# Substitutions in a minibinder against a MarR family regulator

The target is a MarR family winged helix-turn-helix transcriptional regulator from Streptomycetaceae.

Target sequence: MPSNSARTDRHSLPLMEYLARAGRRAAAAVTEPGGLRTRHLVALKLLSEQGPVSQQALGELLSLDPSNVVGLLNELEDRGLTIRRRDPADRRRHIVELSEAGEGELDSAYTRLDRIEDEMLKTLNDEERATLHELLIRAVGSAAPPRDDHCIDP

Starting minibinder, 65 residues: VSRFERLSPAARRLYKVFRFAARLYFIANPDDDYDDDDDDDDDDDEIRFARRIMMKAFRLFRRAQ

In silico complex, binder last:
């Protein structure tokens, strides 16, 4: 009785595909129309981690051209999520800070992301989720980078 | 020593930002069939932005290897 009984049936790729699709369905349930865009939330996270930064440095870190940075910051300031002021040492420079409302919005984003993760992995306890994450980190560490090279040099 | 600990403090802060962006990239494409062809509306621009930032996280992660 050859081959078939000797083969493993521990094939993870279809399971990972199914789990990713389940996660995307959970994400659709928490995504709000008219909410903040990805670049807004990433800018808030950057300010949370770095503290106050110049407008130029923020644009460089996010790979946004100057007009897009100005528009982004105008939108954030209009919503009260950031504070922009002139640098007292160099009045040609603007310094951007995260506001208290901006911290609250970032906390809300984290809550939504955590709910997606919890729904996706709800049958796993904390130890099992930590083990899964570590195994995935190890597997990702050996994988080739994504094939889209338009903005990334090898 | 963890991969994260091999990064400088400044690089660790950026890595946290880029990881956050990777989670947002996942939710920015709620359907299975992500199409990144010539259709350049605002949603596609956000997917491209999130992907670009996610790739920065991968580069920092690989340096910690």
């Amino acid at each position: 009785m050859p081959s078939n009984s000797a083969r493993t049936d521990r094939h993870s790729l279809p399971l990972m595909e199914y789990l990713a699709r389940a996660g995307r369905r959970a994400a659709a349930a928490v995504t709000e129309p008219g909410g903040l865009r990805t670049r807004h939330l990433v800018a808030l996270k950057l300010l949370s981690e770095q503290g106050p930064v110049s407008q130029q440095a923020l644009g460089e870190l996010l790979s946004l051209d100057p007009s897009n940075v100005v528009g982004l910051l105008n939108e954030l300031e209009d919503r009260g999520l950031t504070i922009r002021r002139r640098d007292p040492a160099d009045r040609r420079r603007h310094i951007v800070e995260l506001s208290e409302a901006g911290e609250g919005e970032l906390d809300s984003a984290y809550t939504r992301l955590d709910r997606i993760e919890d729904e996706m992995l709800k049958t796993l306890n904390d130890e099992e989720r930590a083990t899964l994450h570590e195994l995935l980190i190890r597997a990702v560490g050996s994988a080739a980078p994504p094939r889209d090279d338009h903005c990334i040099d090898p | 020593v963890s991969r994260f600990e091999r990064l400088s403090p400044a690089a660790r802060r950026l890595y946290k930002v880029f990881r956050f962006a990777a989670r947002l990239y996942f939710i920015a494409n709620p359907d299975d069939d992500y199409d990144d062809d010539d259709d350049d509306d605002d949603d596609d621009d956000e997917i491209r932005f999130a992907r670009r930032i996610m790739m920065k996280a991968f580069r920092l992660f690989r340096r910690a290897q």

All structures and binding outcomes here come from computation, not experiment.

## Trial 1: R3F, A21L, R23K

Together, R3F, A21L and R23K sharply reduce predicted binding, and the variant cannot be placed reliably. Binder R23 originally makes a salt bridge to target D114 and a hydrogen bond to the target's L113 backbone. Lysine may not manage both, though the other substitutions could also be responsible. The starting sequence remains the working design.

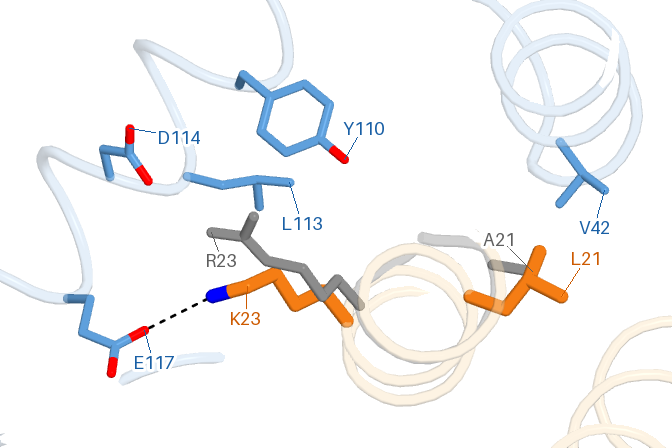
R23K and A21L near target V42, L113 and D114, with old side chains gray, new ones orange and target residues blue. Here and below, any dashes link polar atoms that lie close in one sampled model; some don't hold up in repeat predictions, and the text doesn't count them.

## Trial 2: V17F, A50N

With V17F and A50N, predicted binding is greatly reduced, and no dependable complex emerges. Binder V17 normally nestles against target K45, L46 and E49, where a phenyl ring may be too bulky. Binder A50, close to target T38, grows as well.

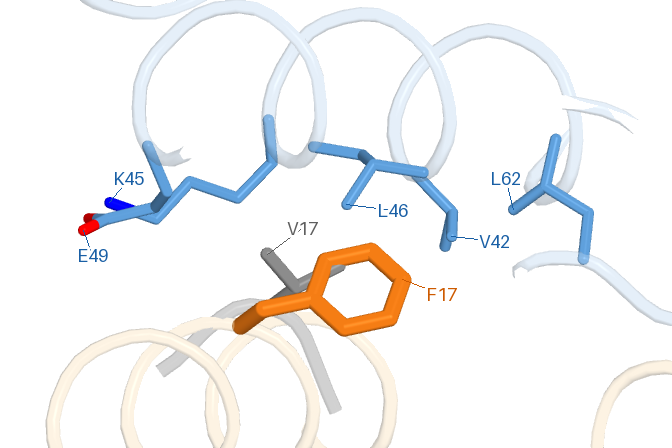
V17F beside target K45, L46 and E49.

## Trial 3: F20Y, L24D, R52Y

F20Y, L24D and R52Y severely reduce predicted binding, leaving the pose uncertain. Binder F20 and L24 share a hydrophobic patch around target L41 and L113. Burying a carboxylate there is usually expensive, which makes L24D my main suspect, although it is not tested alone.

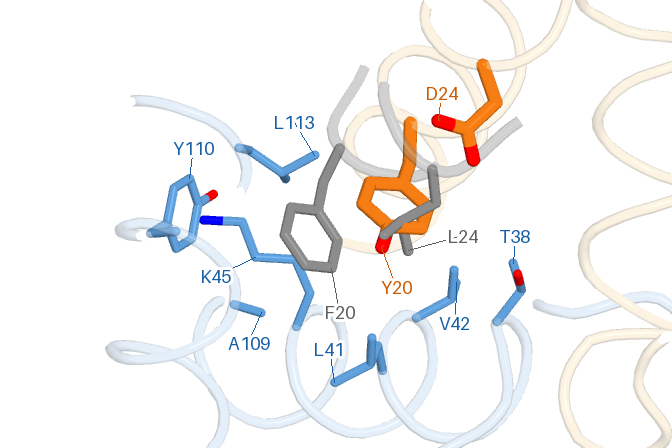
F20Y and L24D, overlaid on the earlier pose, among target T38, L41 and L113.

## Trial 4: R23I, I27E, R51Q

Predicted binding is reduced by R23I, I27E and R51Q. Binder I23 still touches target L113 but gives up the backbone hydrogen bond and the bridge to target D114. Binder E27 leaves target A27 and L113 for R112 and I116. Its new salt bridge to that arginine apparently does not cover the losses.

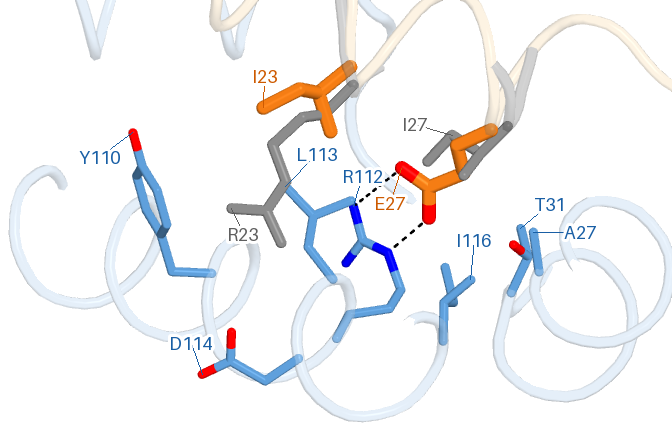
I27E and R23I near target R112, L113 and D114.

## Trial 5: K16R, D42E, F49E

With K16R, D42E and F49E, predicted binding is greatly improved. Binder R16 adds a salt bridge to target E49. At binder position 49, broad aromatic contact with target T38, R39, V42, L62 and L64 gives way to a salt bridge with R39, while binder A50 and I53 settle against target T38. Binder E42 makes no lasting contact, so the new charge pairs are the likelier explanation. All three substitutions enter the working design.

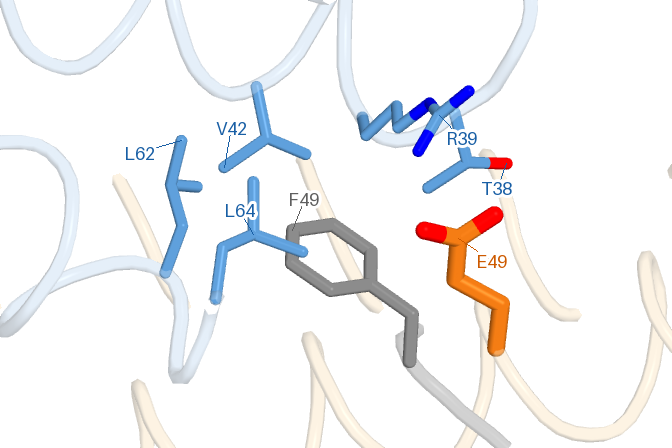
F49E beside target T38, R39 and V42.

## Trial 6: D36Y, R51Y

D36Y and R51Y leave predicted binding essentially unchanged. Binder position 36 has no stable partner before or after, and position 51 loses target D148. That contact looks dispensable, although the shifted pose may compensate by pairing binder D32 with target R21. Neither tyrosine is kept.

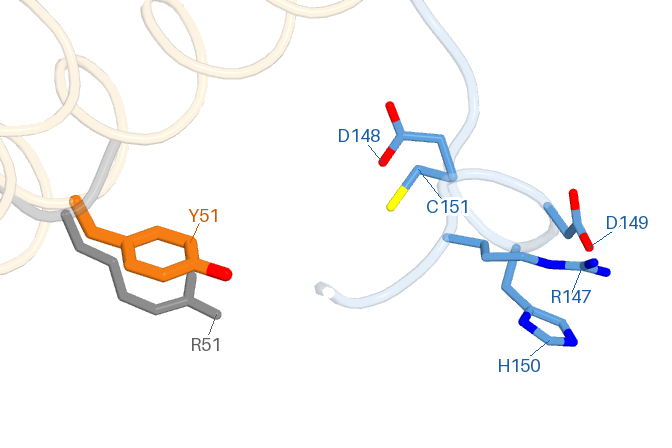
R51Y near target R147, D148 and C151.

## Trial 7: F26A, N29K, F58I

F26A, N29K and F58I strongly reduce predicted binding. Binder F26 lies across target A20, G23 and R24, where glycine presumably leaves room for a ring; alanine only grazes R24. The backbone hydrogen bond from binder position 29 to target R24 also goes, and in the altered pose binder E49 loses target R39.

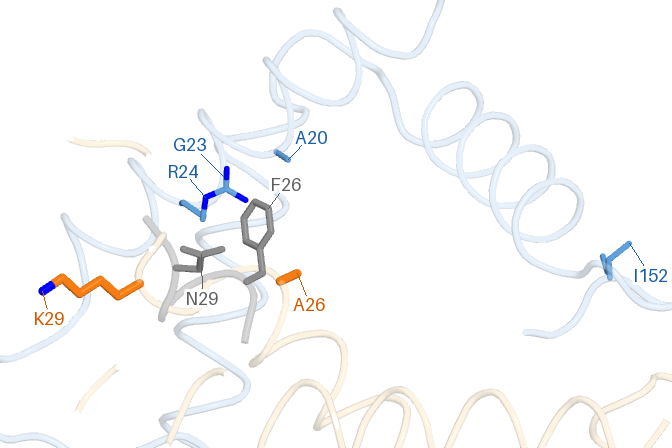
F26A and N29K near target A20, G23 and R24.

## Trial 8: A50L, I53Q

A large reduction in predicted binding follows A50L and I53Q. Binder Q53 trades packing against target T38, R39 and V42 for a hydrogen bond to S63, and binder L50 moves from target T38 to V42. The binder shifts and loses its bridges to target R37 and R39, suggesting that this spot tolerates added bulk or polarity poorly.

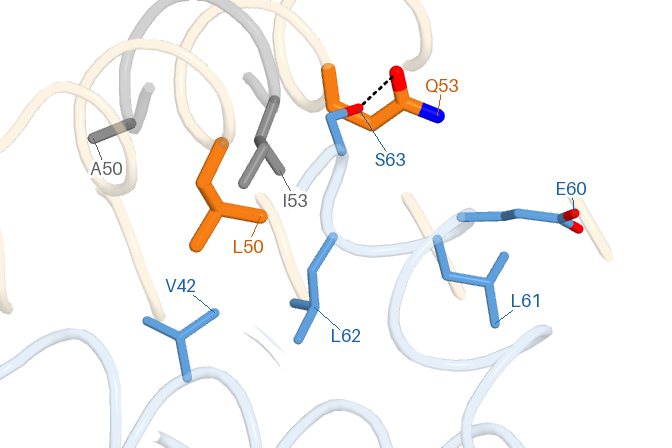
I53Q and A50L near target V42 and S63, with the old binder overlaid on the new pose.

## Trial 9: F18Y, E49F

Combining F18Y with the reversion E49F reduces predicted binding. Binder F49 recovers its old contacts at the cost of its bridge to target R39, and binder Y18 hydrogen-bonds to the target's L61 backbone. Meanwhile the pose moves and binder F26 lifts off its patch. Like trial 5, this points to glutamate at 49 without isolating it.

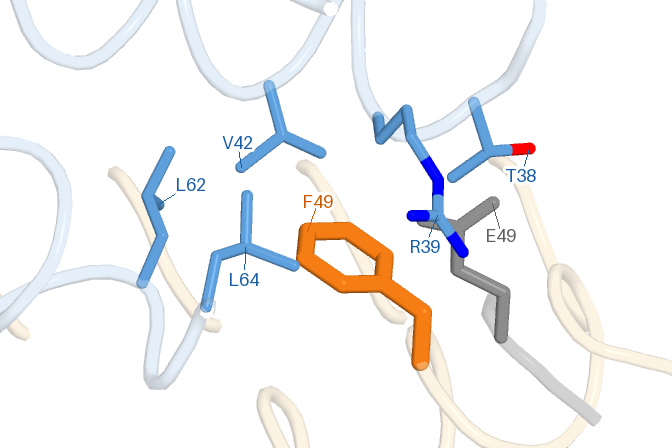
E49F among target R39, V42, L62 and L64.

## Trial 10: M55G, L60F

Predicted binding is much reduced with M55G and L60F. Binder M55 rests against target P146 and binder L60 against target L61; neither replacement keeps its contact. Glycine may also loosen the binder's second helix, which would fit the changed pose and the lost bridge to target R39.

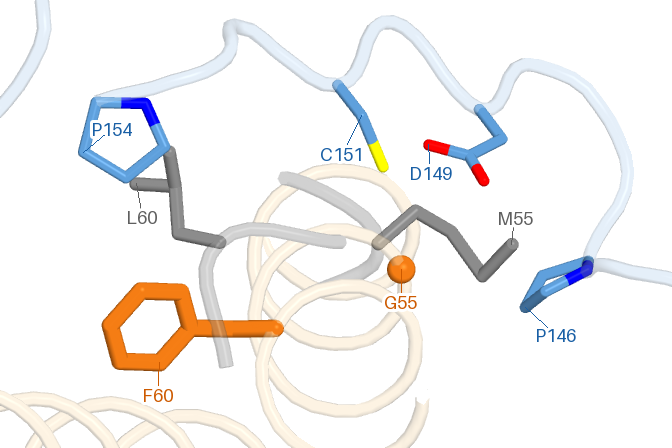
M55G and L60F near target P146 and C151, with the old binder overlaid on the new pose.

## Trial 11: F18M, D31N

F18M and D31N sharply reduce predicted binding. Binder D31 pairs with target R21 and leans on R24, whereas neutral asparagine merely brushes target A28 in a shifted pose. Binder position 18 has no regular partner in either design, so the lost charge is the more visible explanation.

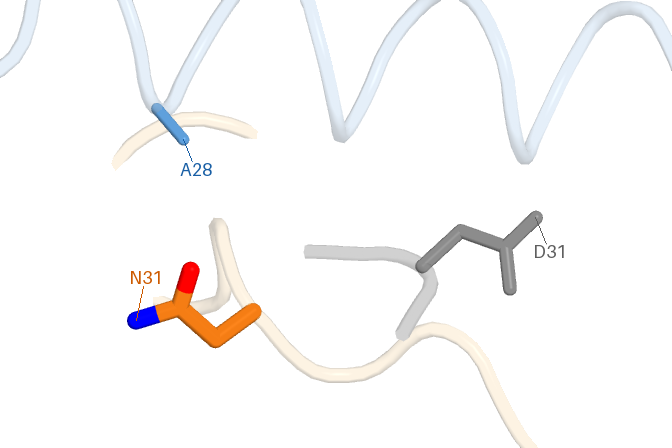
D31N near target A28, with the old binder overlaid on the new pose.

## Trial 12: F20Y, D31E, R51Y

After F20Y, D31E and R51Y, predicted binding is reduced. Binder Y20 keeps its neighbours except target A109, but its hydroxyl may suit this largely nonpolar site poorly. Binder E31 switches its salt bridge from target R21 to R25, and binder Y51 again loses target D148, so the cause remains ambiguous.

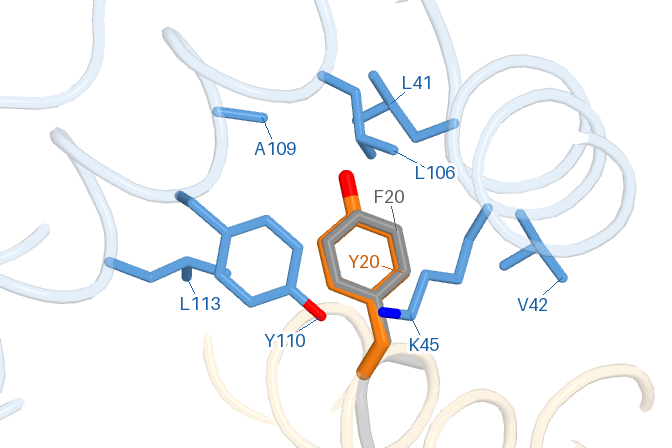
F20Y among target L41, A109, Y110 and L113.

## Trial 13: N29D, R51D

N29D and R51D greatly reduce predicted binding. Binder position 29 loses its backbone hydrogen bond to target R24, position 51 loses target D148, and the pose shifts. Since trial 6 tolerates losing D148, I suspect the disturbed binder loop, or repulsion between binder D51 and the target's acidic tail.

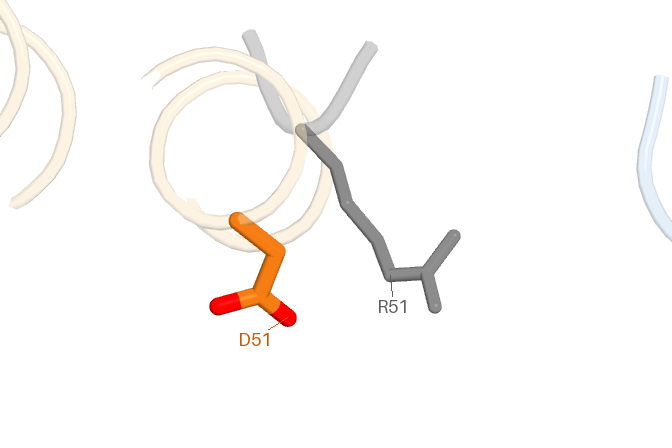
R51D, with the old binder overlaid on the new pose and no target residue near enough to draw.

## Trial 14: F18L, R19K, M55R

Predicted binding is heavily reduced by F18L, R19K and M55R. Binder R55 gives up methionine's contact with target P146 and only skims D148, while binder A50 and I53 slip off target T38. As in trial 10, a nonpolar side chain at 55 may help seat the helix, though positions 18 and 19 could act indirectly.

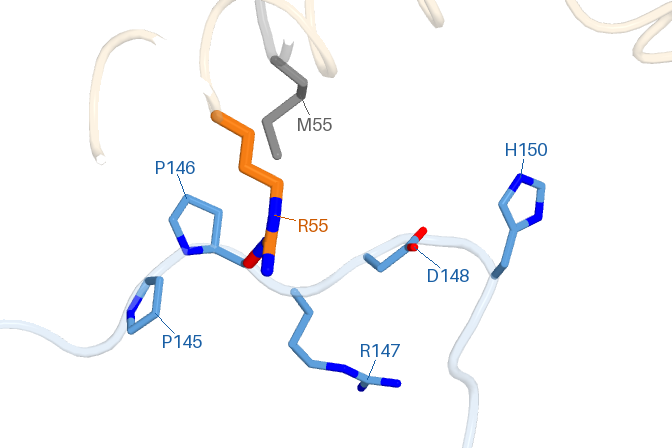
M55R near target P146, R147 and D148.

## Trial 15: V17F, A22E, F26H

V17F, A22E and F26H leave predicted binding severely reduced, with no trustworthy pose to inspect. Both variants carrying V17F end this way, consistent with crowding near target L46 and E49. Histidine may also be too polar to replace binder F26 against target A20 and G23.

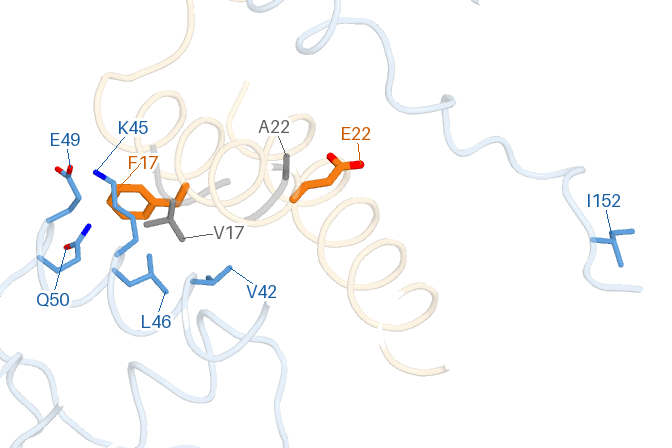
V17F and A22E near target K45, L46 and E49.

## Trial 16: R3L, F26V, E46D

With R3L, F26V and E46D, predicted binding is strongly reduced. Binder E46 makes a salt bridge to target R37 and a hydrogen bond to T38; aspartate, one methylene shorter, makes neither. Binder V26 scarcely reaches target R24. Both sites seem to need the longer side chain.

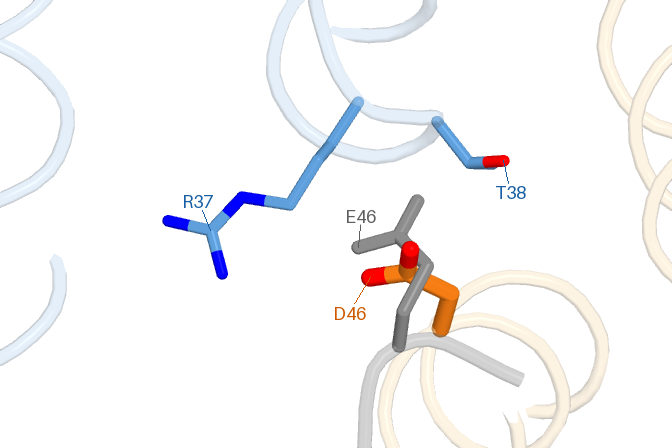
E46D beside target R37 and T38.

## Trial 17: A22V, P30K, R51M

A22V, P30K and R51M bring a large reduction in predicted binding. Their own contacts explain little: binder P30 only grazes the target, and position 51 loses the apparently dispensable target D148. Removing proline may reshape the binder's loop, since the pose changes and binder E46 loses its bridge to target R37.

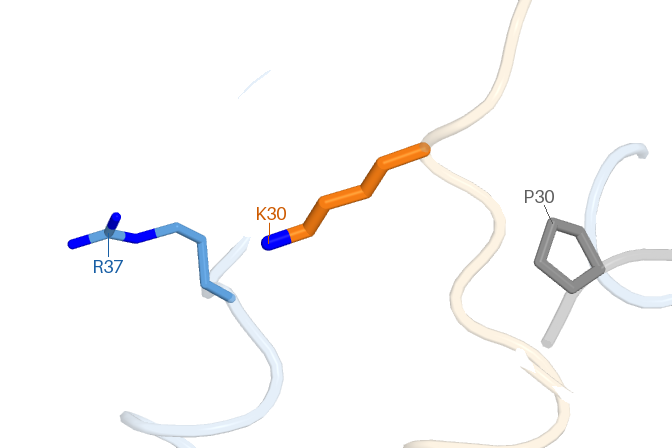
P30K near target R37, with the old binder overlaid on the new pose.

## Trial 18: F20L, F26V

F20L and F26V sharply reduce predicted binding, and the binder finds no convincing placement. Binder F20 normally spans target L41, V42, K45, L106, A109, Y110 and L113, while binder F26 covers a separate patch. Both replacements are hydrophobic, so size and shape probably matter at one or both sites.

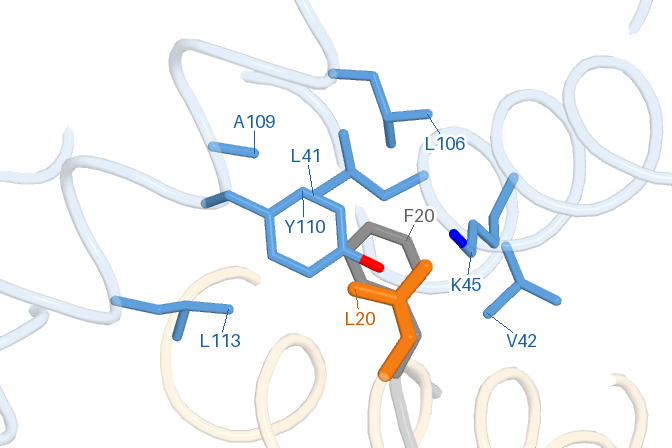
F20L among target L41, L106, Y110 and L113.

## Trial 19: F4Y, I53L

Predicted binding is improved by F4Y and I53L. Binder Y4 has no stable partner, and binder L53 touches target T38, R39 and V42 just as isoleucine does, so the direct contacts do not explain the gain. Leucine's different branching may adjust the fit: binder R13 gains a hydrogen bond to the target's E49 backbone, and binder V17 regains target K45, although binder F20 loses target V42. Both substitutions are carried forward.

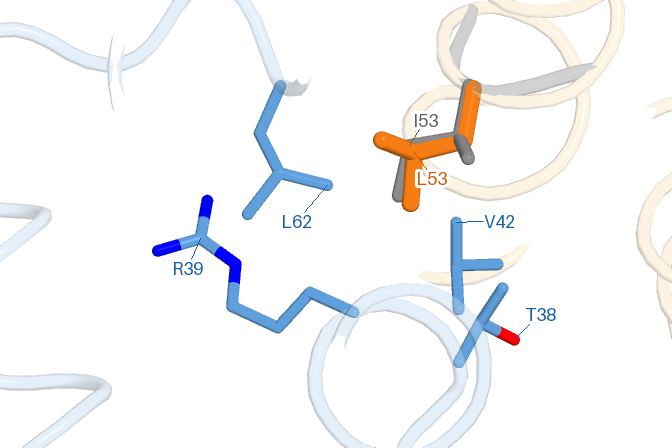
I53L beside target T38, R39 and V42.

## The design with F4Y, K16R, D42E, F49E and I53L

The best design is that of trial 19, with a confidently modelled interface and predicted binding greatly improved over the start.

Final sequence: VSRYERLSPAARRLYRVFRFAARLYFIANPDDDYDDDDDDDEDDDEIREARRLMMKAFRLFRRAQ

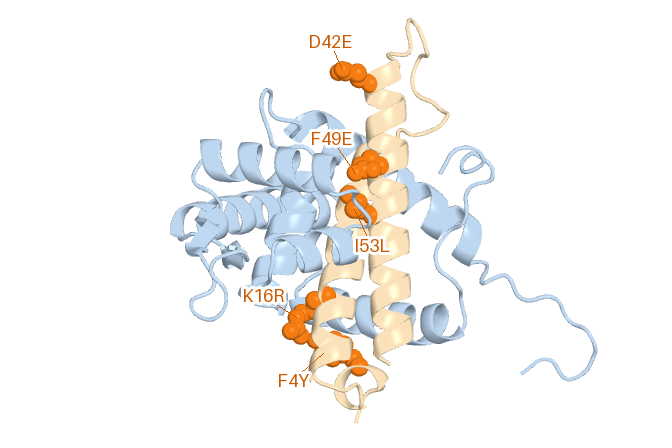
The final complex, with the target pale blue, the binder pale orange and side chains that differ from the start as orange spheres.

## What this target wants from a binder

Because substitutions always come in groups here, preferences at single positions are inferences. On the binder's first helix, the predictions favor a closely fitted nonpolar face: compact V17 against target L46, F20 and L24 around target L41 and L113, I27 beside target A27, and the F26 ring over target A20, G23 and R24. On the second helix they favor small A50 and aliphatic L53 by target T38, and retaining M55 and L60.

Around that core, they favor complementary charges with suitable reach. Binder R16 and R23 pair with target E49 and D114, and binder D31, E46 and E49 with target R21, R37 and R39, respectively. Beside target R39, a salt bridge appears more useful than broad aromatic contact.

The predictions argue against bulk at binder positions 17 and 50, buried charge at 24, smaller replacements for F20 and F26, a shorter acid at 46, and disturbing the loop from 29 to 31. A new contact is little reassurance when the binder shifts and gives up established ones elsewhere.